The target was a toxin of the RelE/ParE family, from a type II toxin-antitoxin system of a Polyangiaceae bacterium. The site combined its N-terminal strand and a neighbouring strand with the faces of two helices, offering hydrophobic patches edged by polar groups. The binder was a nanobody, numbered here sequentially along its chain rather than by an antibody scheme.

Target sequence: MNVFISTRAGRAAARINARWSKHADFPSTFAQELLEAIDFLGSVDTPGTPFPTEKRPGLKRLLMPKSRCHIHFEIDERKQMIRVLHVWDGRRETTPKL

Starting nanobody: QVQLAESGGGLVQPGGSLRLSCSASGGFFLTYTMGWYRQAPGKQRELVASIGLGRRGKTNYADSVKGRFTISRDNVEKRVYLEMNNLKPEDTAVYYCNAGDFVNEYWGQGTQVTVSS

Folding the sequences together gives this model.
């Protein structure tokens, strides 16, 4: 399946990556883990776990355990695509409303 | 916001080859679908090739270039390439690098490719 990232999720990912790039020990961790997550989302049948909201009953979540960030996404079966709606840092942020 | 710079254009004979390169700076390269477009004088800009996210990003090609052109991306160096083989006079155009998300598109300044005897 093709993976697409929304403007909101892309901007959030950029902010998170900027913070990781400042770390002397592990500056690439978030970027590498995001790349792995994108490859995983595109290649498996049932990625992530259900995380439904009233507005988005099909919302799913994937944990990136090294960076402790979360990916929120939906699967569009008709278009055979995955839409990443948000990326957020579980250590620094409360769960976003989607 | 991402900034794009193309290189590798030039003058080449029919049947020849060129490799275009696009460097990206700013933004977060991993989050963009990347592509190459071209525009010949008096014609509309058209998609040549695109490549999706990840190491296994899906590629798409215009019918006119399938089998002759290959798009690739380097997520570490933040570059996108277009290998153009068996070039024809009708491939003559300004080639533009493109980056996009759901909503926004970003463009380079373009590089001229001229295929002529």
């Amino acid at each position: 399946m093709n993976v697409f990232i929304s403007t909101r999720a892309g901007r959030a990912a950029a902010r998170i990556n900027a913070r990781w790039s400042k770390h002397a020990d592990f500056p690439s961790t978030f970027a590498q883990e995001l790349l792995e997550a994108i490859d995983f989302l595109g290649s498996v049948d049932t990625p992530g776990t259900p995380f439904p909201t009233e507005k988005r009953p099909g919302l799913k979540r994937l944990l990136m355990p090294k960076s402790r960030c979360h990916i929120h996404f939906e699967i569009d079966e008709r278009k055979q695509m995955i839409r990443v709606l948000h990326v957020w840092d579980g250590r620094r942020e409360t769960t976003p409303k989607l | 916001q991402v900034q794009l710079a193309e290189s590798g254009g030039g003058l080449v004979q029919p049947g020849g080859s060129l490799r275009l390169s696009c460097s990206a700076s700013g933004g977060f390269f991993l989050t963009y679908t990347m592509g190459w477009y071209r525009q010949a004088p008096g014609k509309q800009r058209e998609l040549v090739a695109s490549i999706g996210l990840g190491r296994r990003g899906k590629t798409n090609y215009a019918d006119s270039v399938k089998g002759r052109f290959t798009i690739s991306r380097d997520n570490v160096e933040k570059r996108v390439y277009l290998e153009m083989n068996n070039l024809k006079p009708e491939d003559t155009a300004v080639y533009y690098c493109n980056a996009g998300d759901f909503v926004n598109e970003y463009w380079g300044q373009g590089t001229q490719v001229t295929v002529s005897s």

All structures and binding outcomes described here were computed, not measured.

In the starting model, the binder's CDR1 placed Phe28 and Leu30 against the helices and Thr31 against target Ile5 and Gly10. From CDR2, Leu53 and Lys58 met the N-terminal strand, while Arg55 formed a salt bridge with target Asp39. From CDR3, Asp101 hydrogen-bonded to target Thr7 and Phe102 lay across the strands. Each variant made one or two swaps in the binder and was compared with the best design so far.

Gly54 to Leu with Lys58 to Glu made predicted binding far weaker. In CDR2, Gly54 had only grazed target Leu35, Ile38 and Asp39, and Lys58 had rested on target Asn2. The variant had no reliable bound structure. Leucine may have needed more room than was available, but the charge reversal at 58 could also have contributed.

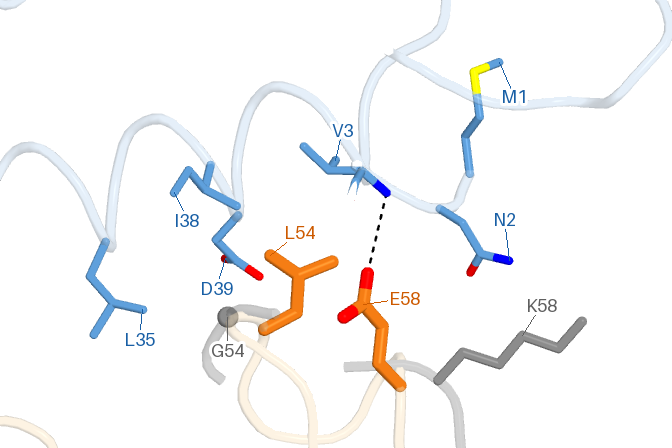
Gly54 to Leu and Lys58 to Glu near target Asn2, Leu35, Ile38 and Asp39, with old side chains in gray, new ones in orange and target residues in blue. In every panel, a dashed line is a polar contact in that particular model; the text goes by what most predictions agree on, which may be fewer bonds.

Phe102 to Thr was predicted to improve binding. The CDR3 ring had covered target Phe4, Ile5, Ser6, Met81 and Arg83, and threonine exchanged that packing for a hydrogen bond to target Thr7. A small polar side chain apparently suited this strand edge, although the contacts alone did not explain why losing so much packing was affordable. Thr102 was carried forward.

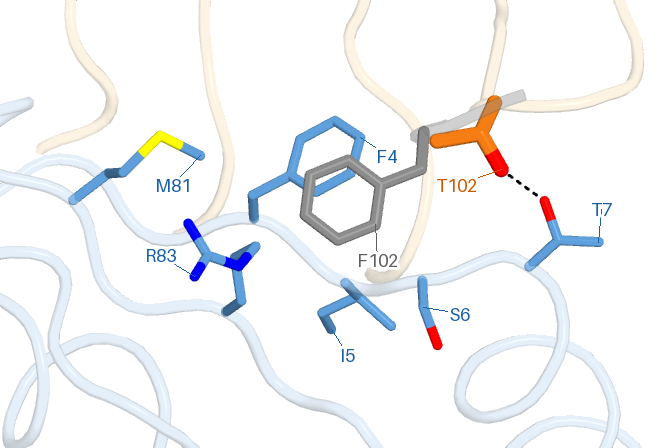
Phe102 to Thr beside target Phe4, Ile5, Ser6, Thr7, Met81 and Arg83.

With Gly54 to Lys and Lys58 to Gln, predicted binding was much weaker. No dependable model showed what replaced the light touch of Gly54 on the helix or the contact of Lys58 with target Asn2. Lysine at 54 might in principle have paired with target Asp39, but the pair of swaps showed no sign of such a benefit.

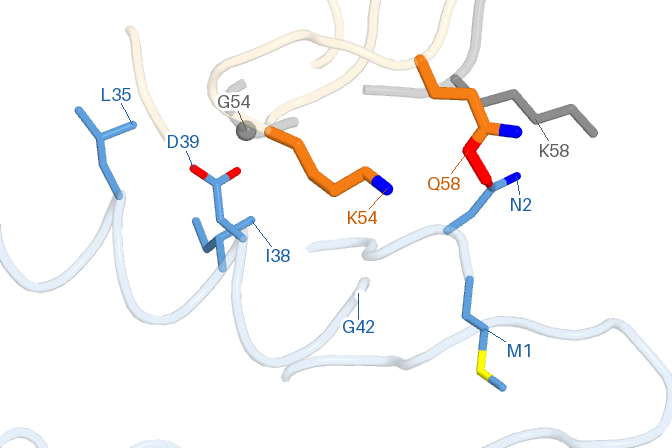
Gly54 to Lys and Lys58 to Gln near target Asn2, Leu35, Ile38 and Asp39.

Leu53 to Phe and Arg55 to Tyr together were predicted to impair binding severely. Leu53 had packed against target Val3, Phe4 and Ile5, while Arg55 had lain on target Leu35 and paired with Asp39. The variant could not be placed with confidence. Two rigid rings may have been hard to fit into CDR2, and tyrosine could not keep the salt bridge, but neither swap could be blamed alone.

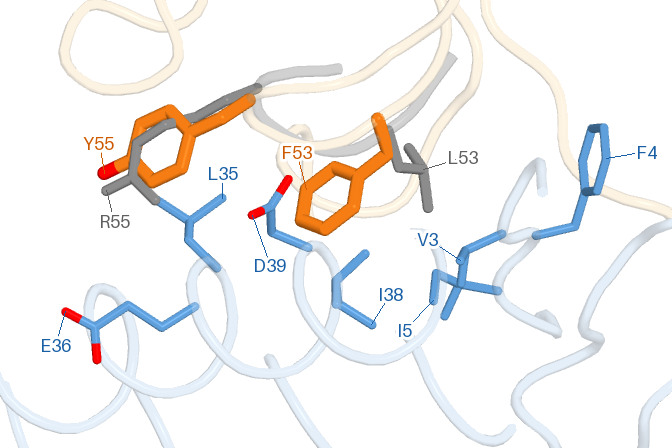
Leu53 to Phe and Arg55 to Tyr with target Val3, Phe4, Ile5, Leu35 and Asp39.

Combining Phe28 to His with Gly54 to Ser gave far weaker predicted binding. Phe28 had sat between the helices on target Ala13, Ala14, Asn17, Phe30, Ala31 and Leu34. Histidine is more polar and may have matched that mostly hydrophobic surface poorly, or even serine may have disturbed the loop at 54. Without a trustworthy complex, the causes remained unresolved.

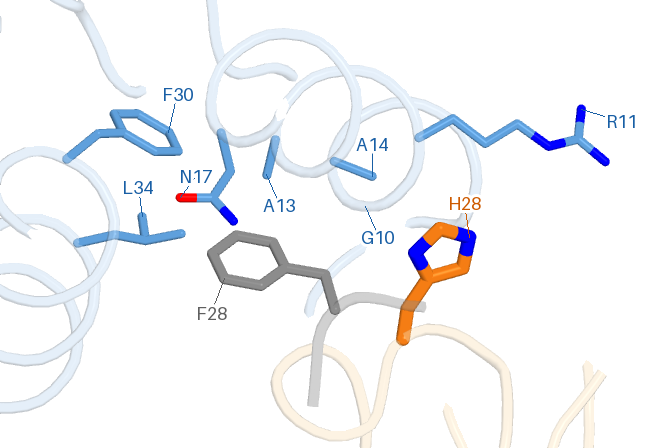
Phe28 to His beside target Ala13, Ala14, Asn17, Phe30 and Leu34.

For Phe28 to Arg with Thr31 to Leu, the prediction was a large loss of binding strength, and no convincing bound arrangement emerged. Arginine would have brought a charge to the nonpolar patch under Phe28. Leucine would have added bulk where Thr31 fitted against target Ile5 and Gly10. Either could plausibly have unseated CDR1.

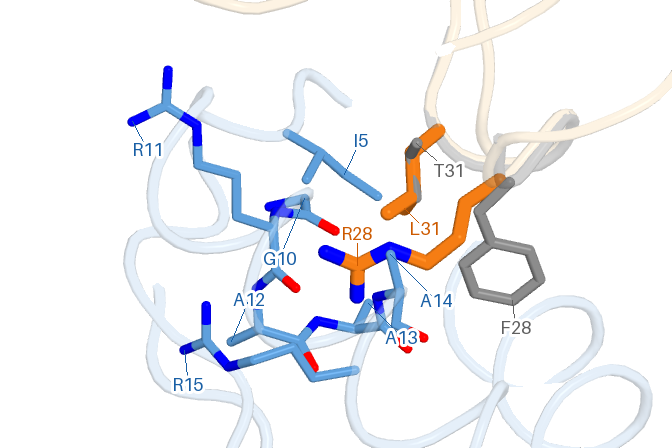
Phe28 to Arg and Thr31 to Leu, laid onto the earlier design's pose near target Ile5, Gly10, Ala13 and Ala14.

Arg55 to Lys was predicted to impair binding. Lysine kept the backbone hydrogen bond to target Asp39 and still touched that residue, but it lost both the salt bridge and the packing on target Leu35. Positive charge alone was evidently not enough, and arginine's broader, flat end probably covered this helix better.

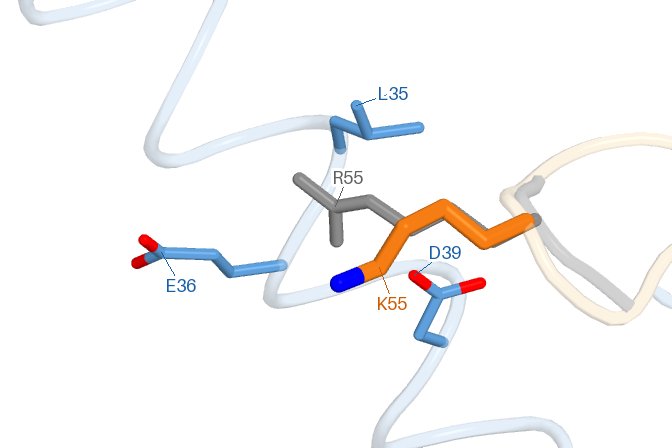
Arg55 to Lys beside target Leu35, Glu36 and Asp39.

Val103 to Pro left predicted binding about the same. In CDR3, valine had packed on target Thr7, whereas proline only brushed it. That nonpolar contact seemed to contribute little, and Val103 stayed.

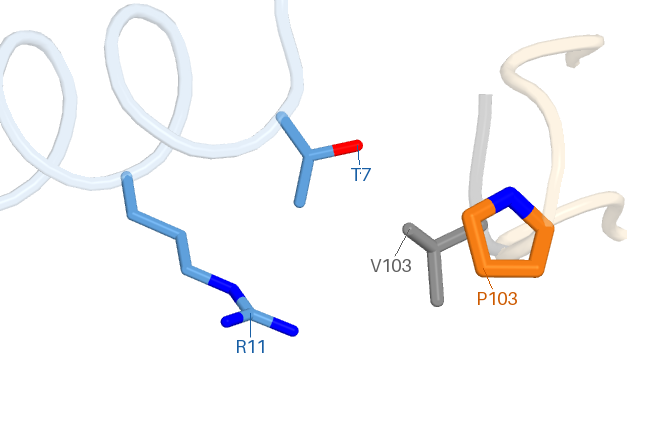
Val103 to Pro near target Thr7 and Arg11.

Predicted binding after Thr31 to Ala and Arg56 to Ser was weaker. Ala31 kept target Ile5 but no longer reached Gly10, and the binder's Phe28 lost its packing on target Phe30 and Ala31. In CDR2, Arg56 had hydrogen-bonded to target Ser43 and the backbone of Asp39, whereas serine bonded only to Asp39. A looser CDR1 was a plausible cause, though the two swaps were not separated.

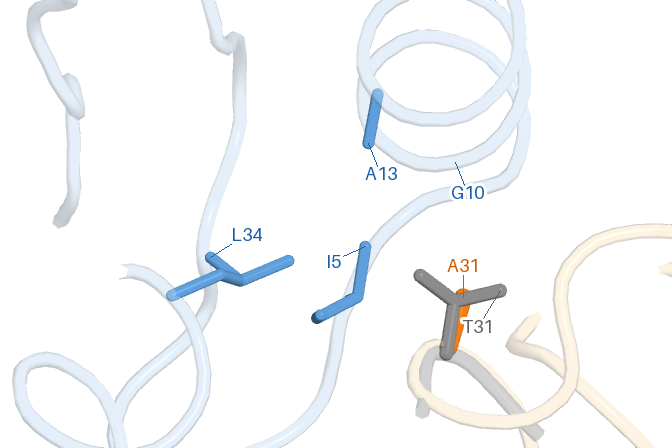
Thr31 to Ala with target Ile5, Gly10, Ala13 and Leu34.

Leu30 to Met, paired with Thr102 to Ala, was predicted to weaken binding. Methionine retained target Ala31 and Leu35 and also reached Leu34. Alanine, however, lost the hydrogen bond to target Thr7 and scarcely met it, while the binder's Thr31 slipped off target Gly10. These losses may have outweighed the wider helix contact, or flexible methionine may have carried its own cost.

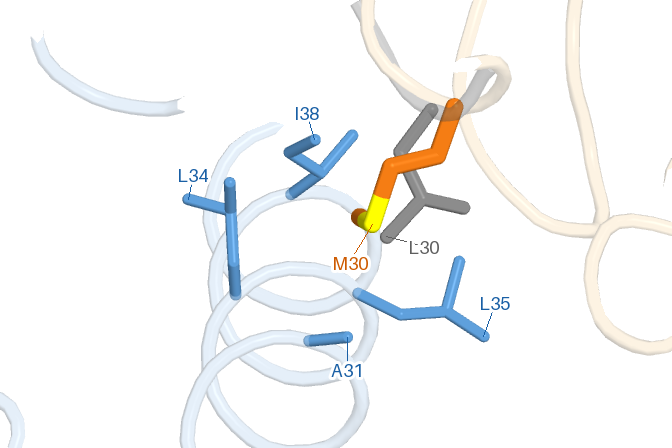
Leu30 to Met against target Ala31, Leu34, Leu35 and Ile38.

Phe28 to Tyr with Arg55 to Trp made predicted binding stronger. Tyrosine stayed on target Ala13, Ala14, Asn17 and Leu34, gave up Phe30 and Ala31, and added a hydrogen bond to Asn17. Tryptophan surrendered the salt bridge but kept the packing on target Leu35 and the backbone bond to Asp39. Elsewhere, the binder's Leu53 gained target Ile38, Arg56 made a backbone hydrogen bond to Asp39, and Lys58 left Asn2.

The salt bridge was thus dispensable in this combination. Set beside the lysine result, this suggested that covering target Leu35 mattered more than charge, although the credit could not be divided between the rings. Both were kept.

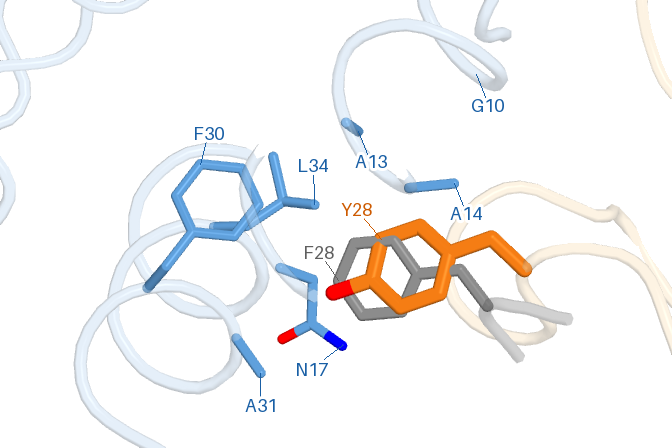
Phe28 to Tyr among target Ala13, Ala14, Asn17, Phe30, Ala31 and Leu34.

Leu30 to Arg was predicted to impair binding greatly. Leucine had rested on target Ala31 and Leu35, and the arginine variant had no credible bound structure. That nonpolar stretch of helix probably offered nothing to compensate for burying a charge.

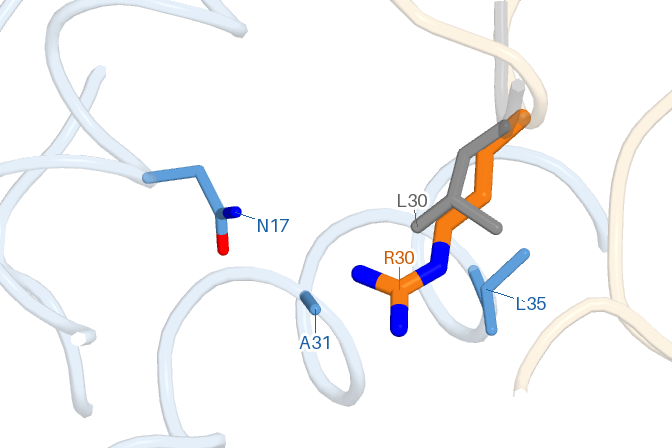
Leu30 to Arg, laid onto the earlier design's pose near target Asn17, Ala31 and Leu35.

With Leu30 to Ile, predicted binding was stronger. Isoleucine held target Ala31 and Leu35 and added Leu34. Other loops also gained: the binder's Trp55 packed on target Gln32, Asp101 packed on Ser6, and Thr102 formed a backbone-to-backbone hydrogen bond with Ile5. Methionine had reached the same helix residues in a weaker double variant, so the benefit may have come from how the stiffer, branched side chain seated the whole binder. Ile30 joined the best design so far.

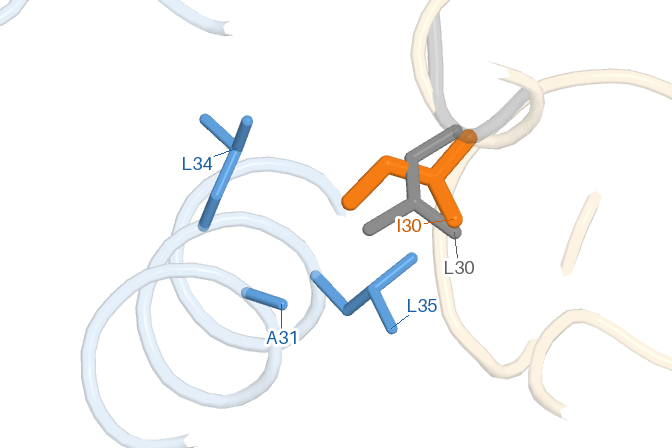
Leu30 to Ile against target Ala31, Leu34 and Leu35.

Leu53 to Ser together with Val103 to Asp was predicted to improve binding. Serine gave up target Phe4 and Ile5 and kept only Ile38. Valine had by then hardly touched target Thr7, but aspartate packed on it and hydrogen-bonded to both its side chain and its backbone. The binder's Trp55 also gained a hydrogen bond to the backbone of target Gln32, Lys58 returned to Asn2, and Thr102 packed on Ile5.

Aspartate is well suited to accepting hydrogen bonds near the start of a helix, where Thr7 sat. That was a plausible source of the gain, but neither swap was tested alone. Both were carried forward.

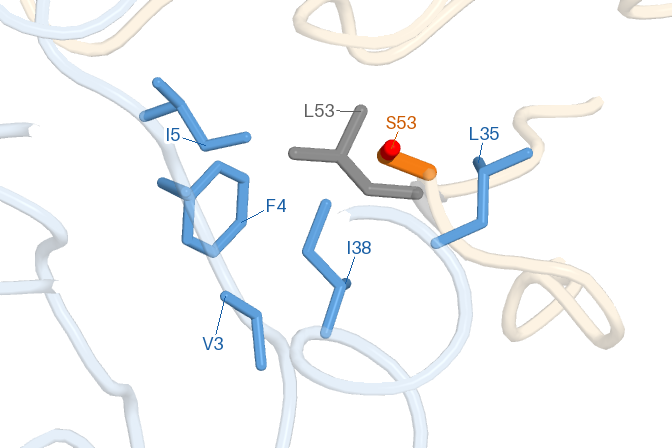
Leu53 to Ser near target Val3, Phe4, Ile5, Leu35 and Ile38.

Ser53 to Ile and Asp101 to Thr produced no clear change in predicted binding. Isoleucine added packing on target Val3, Phe4 and Ile5, and threonine reproduced aspartate's contact with Ser6 and hydrogen bond to Thr7. Meanwhile, the binder's Trp55 lost its bond to target Gln32, Lys58 lost Asn2, and Asp103 lost its packing on Thr7. Gains and losses may have cancelled, and the pair was not kept.

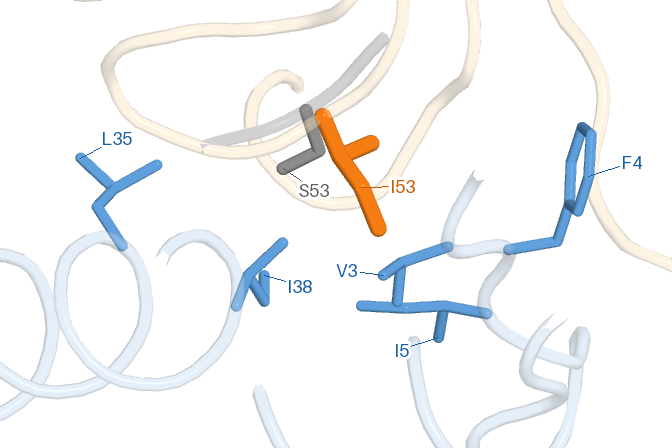
Ser53 to Ile with target Val3, Phe4, Ile5, Leu35 and Ile38.

After Ile30 to Val and Thr102 to Leu, predicted binding was essentially unchanged. Valine touched only target Leu35, losing Ala31 and Leu34. Leucine matched what threonine was now doing, packing on target Phe4, Ile5, Ser6 and Arg83 and keeping the backbone bond to Ile5. The binder's Tyr28 lost its hydrogen bond to target Asn17, and Lys58 left Asn2. The contacts did not explain why these losses cost so little, but a hydroxyl at 102 seemed optional in this setting. Neither swap was retained.

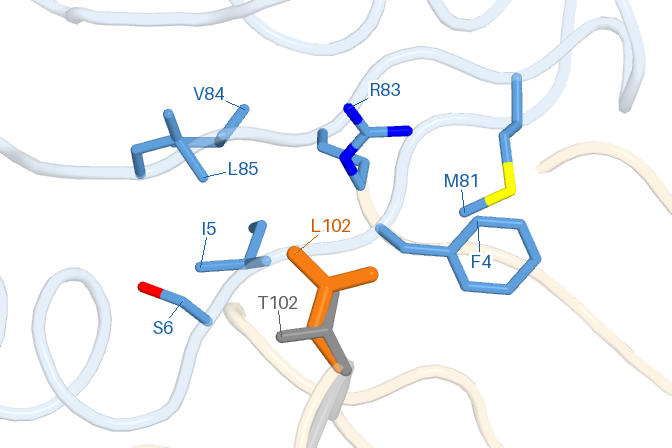
Thr102 to Leu beside target Phe4, Ile5, Ser6 and Arg83.

Tyr28 to Leu made little difference to predicted binding. Leucine preserved the packing on target Ala13, Ala14 and Asn17 but could not hydrogen-bond to Asn17, and the binder's Trp55 lost its bond to target Gln32. Hydrophobic coverage, rather than a ring or hydroxyl, therefore appeared to be the main need at 28. Tyrosine stayed.

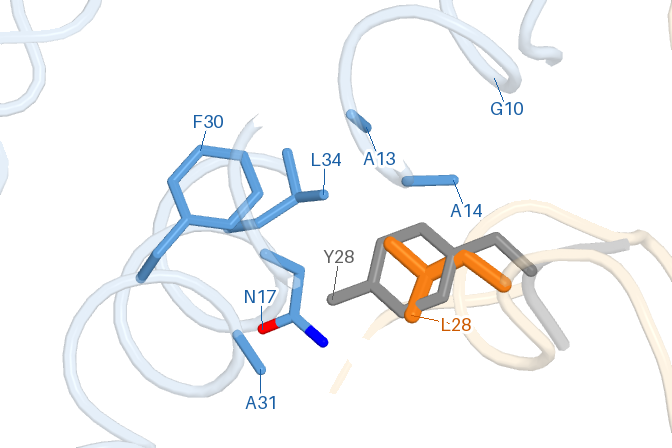
Tyr28 to Leu near target Ala13, Ala14, Asn17, Phe30 and Leu34.

Gly54 to Ile made predicted binding far weaker. Glycine's faint contact with target Leu35, Ile38 and Asp39 gave way to a model too uncertain to interpret. This lone swap showed that a change at 54 was sufficient for a large predicted loss. The loop may have passed too close to the helix to admit a side chain, or needed a backbone shape that glycine adopts most easily.

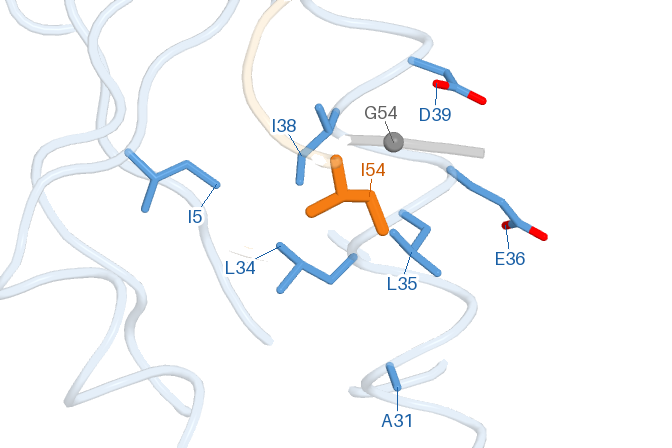
Gly54 to Ile, laid onto the earlier design's pose near target Leu35, Ile38 and Asp39.

Ser53 to Asn with Gly54 to Asp was predicted to impair binding sharply. Ser53 had packed on target Ile38, with Gly54 just skimming the same helix, and the variant yielded no reliable complex. Aspartate could have been repelled by target Asp39, but the simpler inference, consistent with every replacement at 54, was that glycine itself was needed.

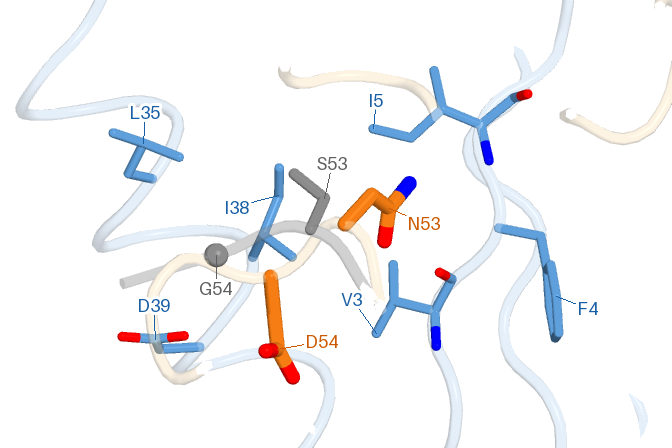
Ser53 to Asn and Gly54 to Asp, laid onto the earlier design's pose near target Ile5, Leu35, Ile38 and Asp39.

The best design overall carried Phe28 to Tyr, Leu30 to Ile, Leu53 to Ser, Arg55 to Trp, Phe102 to Thr and Val103 to Asp. Its predicted binding was far stronger than that of the starting nanobody, and its interface was modelled with confidence.

Final nanobody: QVQLAESGGGLVQPGGSLRLSCSASGGYFITYTMGWYRQAPGKQRELVASIGSGWRGKTNYADSVKGRFTISRDNVEKRVYLEMNNLKPEDTAVYYCNAGDTDNEYWGQGTQVTVSS

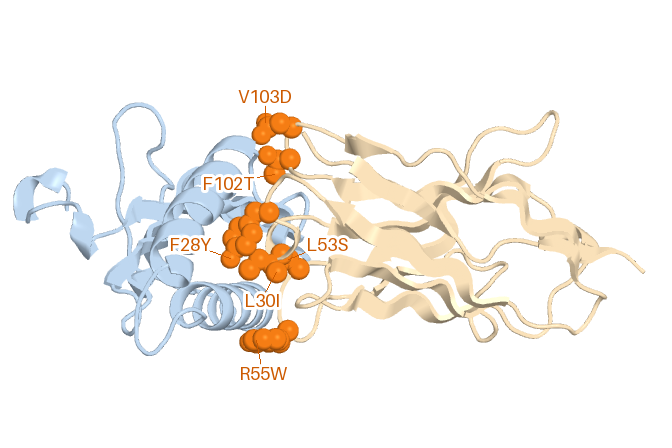
The whole final complex, with the target in pale blue, the binder in pale orange and side chains that differ from the start as orange spheres.

The predictions favored a binder that covered the target's helices with uncharged, largely hydrophobic side chains. In CDR1, that meant tyrosine or leucine at 28 over target Ala13, Ala14 and Asn17, isoleucine at 30 on Ala31, Leu34 and Leu35, and the original threonine at 31 against Ile5 and Gly10. In CDR2, they favored glycine at 54 and, alongside Tyr28, tryptophan at 55 across target Gln32, Leu35 and Glu36, with the backbone at 55 and 56 bonding to Asp39. Serine was sufficient at 53.

In CDR3, the predictions favored threonine over phenylalanine at 102, with leucine tolerated in a paired swap and the backbone bonded to target Ile5. Around target Thr7 they favored hydrogen-bonding side chains, supplied by the binder's Asp101, Asp103 and Asn104. They argued against replacing Gly54, placing arginine at 30 or using lysine at 55. Less certainly, because those swaps came in pairs, they also disfavored histidine or arginine at 28, leucine or alanine at 31, alanine at 102, and Phe53 combined with Tyr55.